Biochemist: A tyrosine sits on a strand of our target, YceD from Pseudomonadota, in a site lined with leucines and acidic residues. We begin with a 63-residue minibinder.

Target: MSTRLPIEVNPFRLIEQRRELDGEFPINRFSRIADLLADNEGVIEATLSFGKNELNLPSIHGHLTGQLQLICQRCMKSCIYIIDHPIDLVMVTSDEAAERLQGSHETYLVEEGRIFLQDFVEDEILLNIPQMVMHDQCDPARPLIEALPETVSQTLDDEKENPFAVLQNLKKPGNLN

Starting binder: QSRRRREIEEYKEEVREELKKSPPEIKPQIELILKILEQAKKMKRYKRVIEVLKKQLETLKSQ

Folding the sequences together gives this model.
């Protein structure tokens, strides 16, 4: 079902209606992350459920899925960053209300009863982009790939190509998220 | 709102000082933190923004 998401919503109205929105956000429309991207093709899929949470607070629950092609800081080539992030935010209308909920809930400030969905999604993406974007395993030079058997992680691999570098990194957490 | 602006500006100054003394290898990542902080007044989740950026800076400093 092709559902066009509204550009702007009143979240409190959607919460009263217990609405669910499902749609896509073109990555080439995200201007604030554009400099971080190796390629801006594709979309981010979002599911957003408007309602009250278990404490009867006005909330948006949902999920963002997709991927970004970021620039790897080690090899300077494209690096796929998987977006698979839950959304669980309480809608507030003032900084005082946000402050009152700090520590127990994540909040989103609603100004003038409006949310611009493209900005909403881009805010979440910006908050979740790691400050050090790297492949789990990549090589500025490639001669020592098979010299890293200590941790045979076949997935994204966090091992380096030479044994000396691996020893230096054993205690170093160099992870994302 | 003035608390938000003050908190953001105070942290921006801290990040600028870290940028000046940082090795060249991590300056781009610290510059990213500053870029996001410049947007933070407009972001609807400013407390989370500052929290995340503080963790990122501490990770970079521990390298």

Structural biologist: Every structure and binding effect here is predicted, not measured. Each mutant is compared with the parent sequence, the best design so far.

Biochemist: What do R45Y, in the binder's loop, and K47H, in helix 3, do?

Structural biologist: Predicted binding is reduced. Arg45 lies against target Leu89, Tyr108 and Leu127 and forms salt bridges with Glu106 and Glu124, while Lys47 only grazes target Gln102. Tyrosine cannot replace that charge, but the mutant's placement is uncertain and neither mutation is isolated.

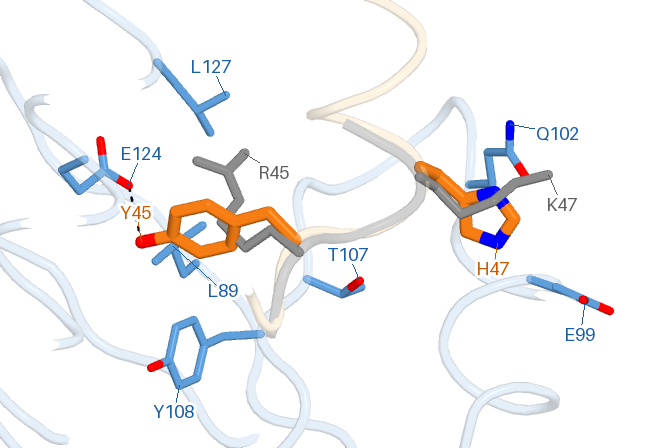
R45Y and K47H near target Tyr108, Glu124 and Gln102, with old side chains gray, new ones orange and target residues blue. Only one of the repeated predictions is pictured each time, with dashes for its possible hydrogen bonds; only those that persist from model to model count as bonds in the text.

Biochemist: And R4L, in helix 1?

Structural biologist: It is expected to be a weaker binder. Leucine cannot make Arg4's salt bridge with target Asp95, a likely cause, though no reliable pose emerges.

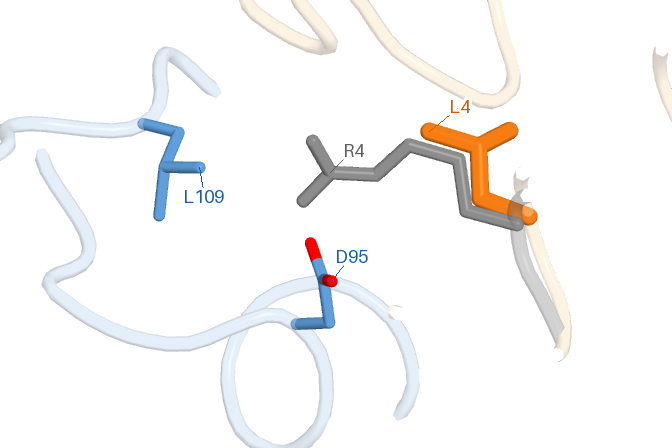
R4L laid onto the parent's pose, near target Asp95 and Leu109.

Biochemist: What about K44R in the loop, with Q56I in helix 3?

Structural biologist: Predicted binding is essentially unchanged, so the parent sequence stays. Arg44 keeps lysine's salt bridge with target Glu111, but trades a backbone hydrogen bond with Leu109 for one to Asp123. As the binder shifts, residue 56 leaves target Gln131 for Pro130 and Met134.

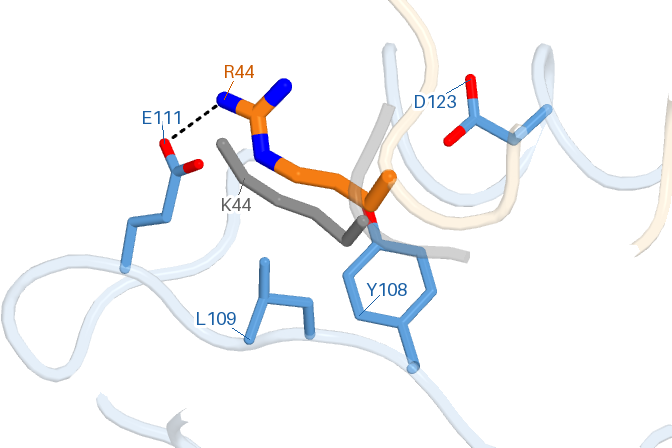
K44R beside target Tyr108, Leu109, Glu111 and Asp123.

Biochemist: Q56R alone?

Structural biologist: Predicted affinity increases, and Q56R is carried forward. Glutamine simply rests on target Gln131. Arginine keeps that contact and adds hydrogen bonds with Gln131 and the backbone of Ile129. Its long, hydrogen-donating side chain seems suited to this target loop.

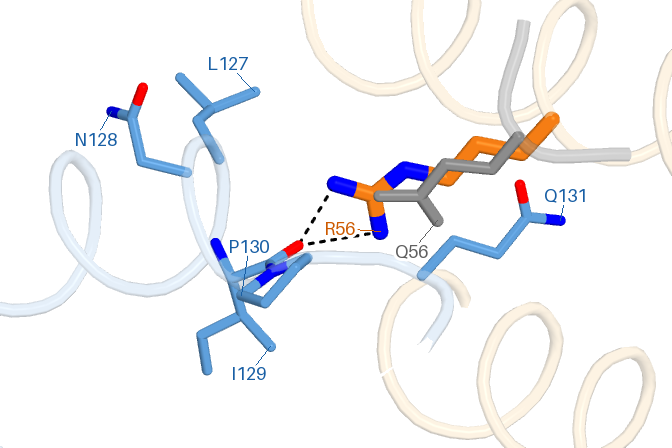
Q56R beside target Ile129, Pro130 and Gln131.

Biochemist: Then R56M with its neighbor L57I?

Structural biologist: This mutant is predicted to bind more weakly. Methionine still touches target Gln131 but loses both hydrogen bonds, which plausibly matters. Residue 57 has no lasting contact either way. The binder also shifts, breaking its Lys35 salt bridge with target Asp35.

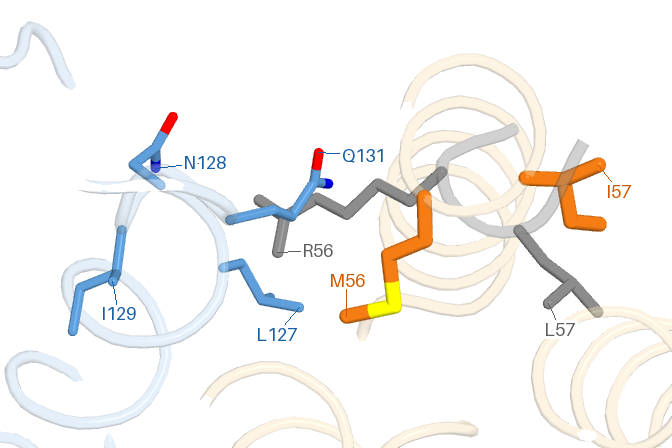
R56M and L57I near target Ile129 and Gln131.

Biochemist: Further along helix 3, L60R?

Structural biologist: Predicted affinity decreases. Leucine nestles against target Gln131, whereas arginine hardly reaches it, and binder Lys35 loses its salt bridge. A compact nonpolar side chain may fit better here.

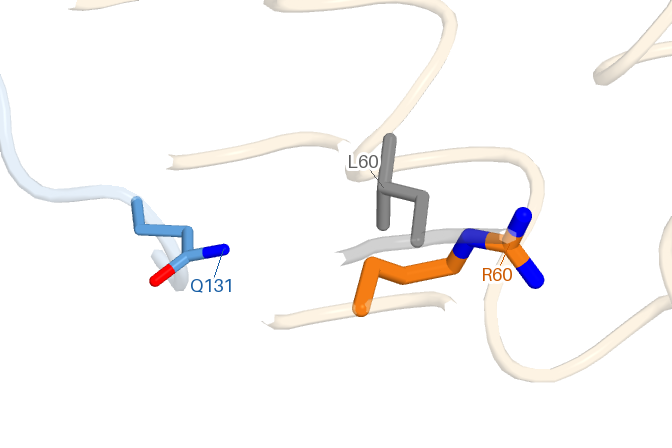
L60R beside target Gln131.

Biochemist: How about Q39H, in helix 2, with K47F?

Structural biologist: The pair is predicted to bind more tightly and joins the parent sequence. His39 keeps glutamine's contact with target Arg32 and adds a hydrogen bond to its backbone. Where Lys47 only brushed the target, Phe47 lies across Asp95, Ala98 and Glu99; even an acidic helix offers carbon surface to a ring. Either mutation could supply the gain.

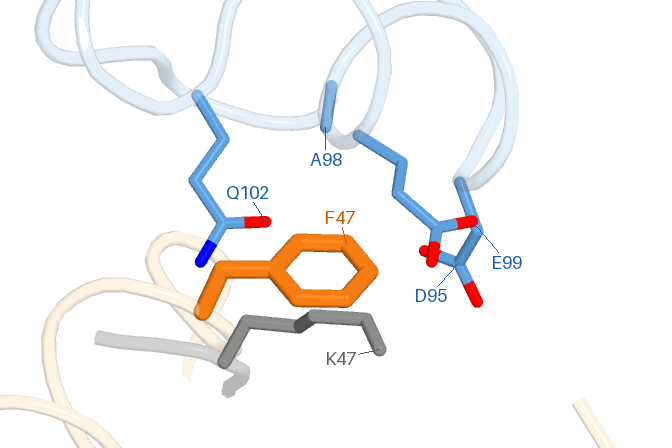
K47F beside target Asp95, Ala98, Glu99 and Gln102.

Biochemist: Back in the loop, K44M?

Structural biologist: Predicted binding is sharply reduced. Lys44 packs against target Tyr108 and Leu109, hydrogen-bonds with Leu109 and Asp123, and pairs with Glu111. Methionine has similar length but no charge, suggesting the salt bridge matters, although the mutant's position is unresolved.

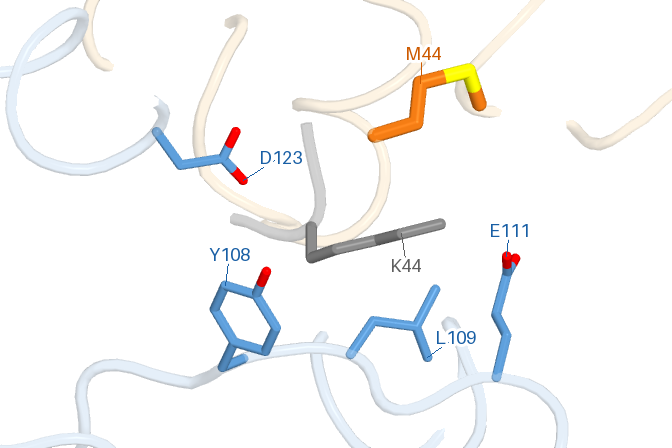
K44M laid onto the parent's pose, near target Tyr108, Leu109 and Glu111.

Biochemist: R4F together with Q29E, in helix 2?

Structural biologist: Expect a weaker binder. Phe4 finds no stable contact to replace the salt bridge with target Asp95, and binder Phe47 also slips off Asp95. Glu29 touches target Met132 just as glutamine does. The result echoes R4L, though the added negative charge may contribute.

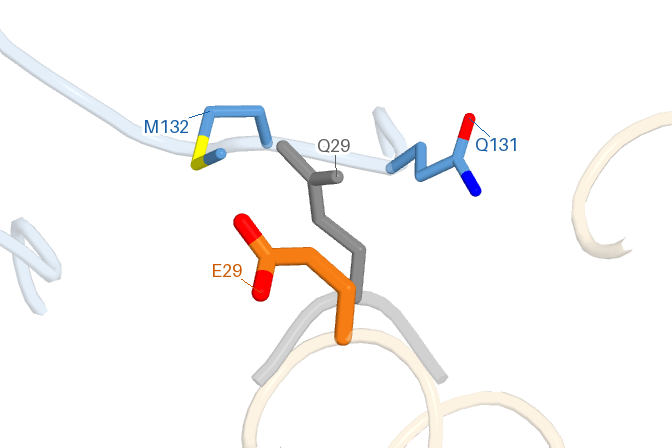
Q29E beside target Gln131 and Met132.

Biochemist: And K35V in helix 2, with R48Y in helix 3?

Structural biologist: Predicted affinity decreases steeply. Val35 still meets target Leu36, and Tyr48 still meets target Glu106 and Leu127, but the salt bridges to Asp35 and Glu106 are both gone. Packing alone apparently cannot make up for them.

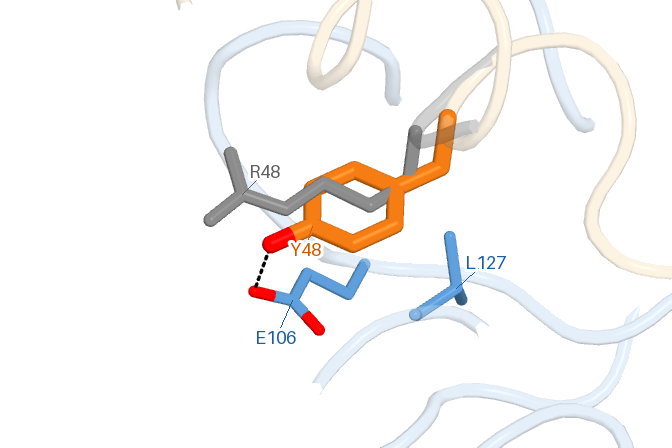
R48Y beside target Glu106 and Leu127.

Biochemist: What happens with K35R and K44I?

Structural biologist: The mutant is predicted to bind far more weakly, and cannot be placed with confidence. Arg35 retains the charge that pairs with target Asp35, while Ile44 removes the one that pairs with target Glu111. Given K44M, I suspect position 44, without clearing 35.

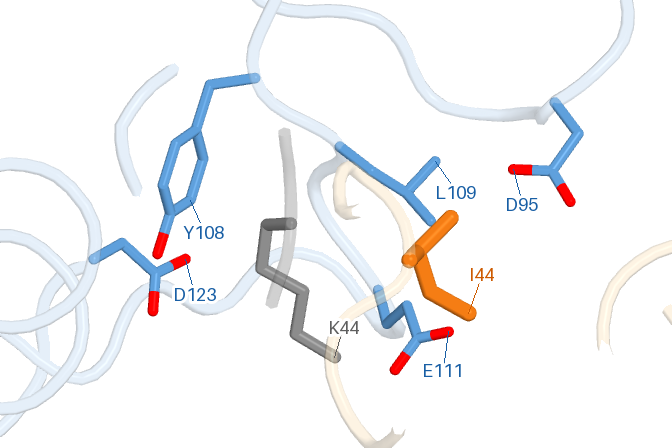
K44I laid onto the parent's pose, near target Tyr108, Leu109 and Glu111.

Biochemist: R45Y again, now with F47I?

Structural biologist: It is expected to be a much weaker binder. Tyr45 touches target Tyr108 and Leu127 and hydrogen-bonds to Glu124, but gives up both of arginine's salt bridges and its Leu89 contact. Ile47 keeps target Ala98 and Glu99, exchanging Asp95 for Gln102. Neutral hydrogen bonds may be poor substitutes among these carboxylates, though both mutations could cost something.

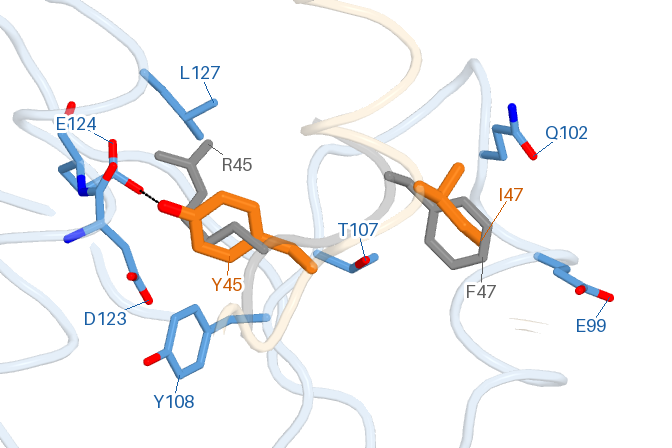
R45Y and F47I near target Glu99, Tyr108 and Glu124, with the old binder laid onto the new pose.

Biochemist: What about I36L, in helix 2, with L60M?

Structural biologist: Predicted binding is reduced. Residue 36 only skims target Leu126 in either form, and Met60 largely loses leucine's contact with target Gln131. Binder Gln29 and Leu32 reach Gln131 instead, but Arg48 loses its salt bridge with target Glu106. Small packing changes may thus spread across the interface.

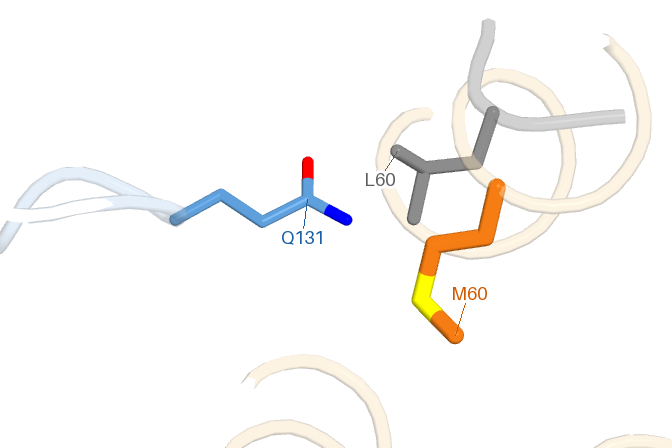
L60M beside target Gln131.

Biochemist: E38K in helix 2, with V49M in helix 3?

Structural biologist: Predicted binding is improved, and both enter the parent sequence. Glu38 has no persistent partner, whereas Lys38 takes over the salt bridge with target Asp35 from binder Lys35. Valine touches target Leu127, and the longer methionine covers Leu126 too. Better charge matching and wider hydrophobic contact could each help.

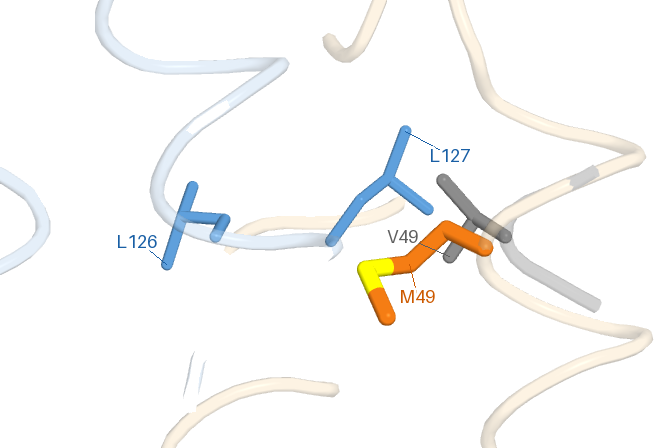
V49M beside target Leu126 and Leu127.

Biochemist: And K38Y with K44R?

Structural biologist: Predicted affinity falls a long way, and no dependable pose appears. Tyrosine cannot form Lys38's salt bridge with target Asp35. Arg44 keeps its charge and seemed tolerated alongside Q56I, which points toward position 38, but arginine may fit this parent differently.

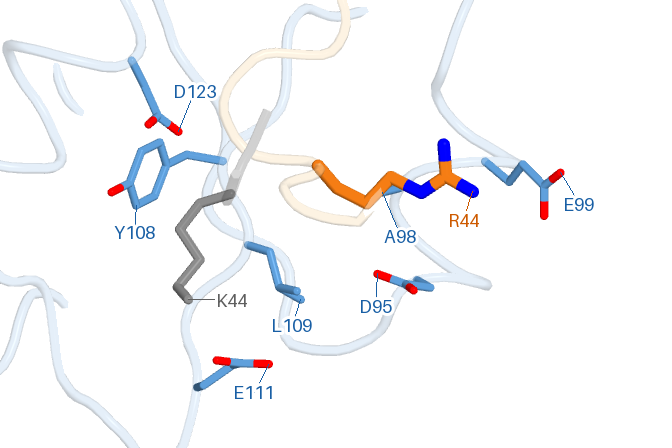
K44R laid onto the parent's pose, near target Tyr108, Glu111 and Asp123.

Biochemist: What do R45T and R56K do?

Structural biologist: Together they are predicted to bind much more weakly. Short, neutral Thr45 keeps only target Tyr108, losing arginine's salt bridges, hydrogen bonds and other packing. Lys56 preserves the hydrogen bond to target Ile129 and the Gln131 contact, so position 45 is the likelier cause.

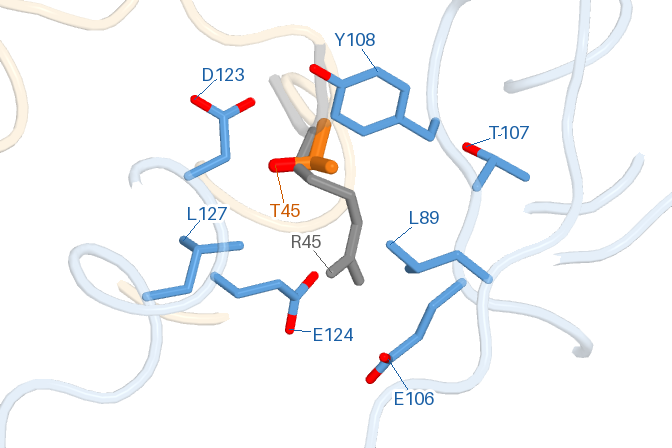
R45T among target Leu89, Glu106, Tyr108, Glu124 and Leu127.

Biochemist: Which design comes out best?

Structural biologist: The one carrying E38K, Q39H, K47F, V49M and Q56R. It is expected to be a much stronger binder than the start, and its interface is confidently modelled.

Final binder: QSRRRREIEEYKEEVREELKKSPPEIKPQIELILKILKHAKKMKRYFRMIEVLKKRLETLKSQ

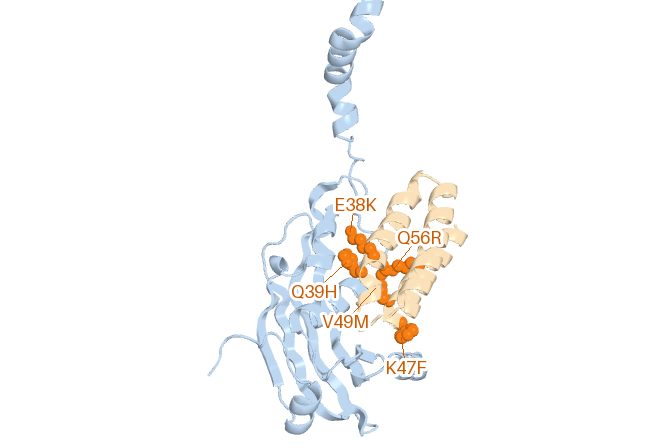
The final complex, with the target pale blue, the binder pale orange and side chains that differ from the start as orange spheres.

Biochemist: So what does this target want from a binder?

Structural biologist: The predictions favor long, positive side chains facing its acidic residues. Binder Lys44 and Arg45 appear central, packing around target Tyr108 while reaching Glu111, Glu106 and Glu124. Binder Arg4, Lys38 and Arg48 add salt bridges with target Asp95, Asp35 and Glu106, respectively.

They also favor a hydrogen-bond donor at binder position 56 for the target's Ile129 backbone, and leucine at 60 against Gln131. Histidine at 39, an aromatic ring at 47 and methionine at 49 appear to suit their patches, though each, like Lys38, arrived with a partner mutation. Avoid neutral replacements at 4, 44 and 45, and be wary of them at 35, 38, 48 and 56, even when the packing survives.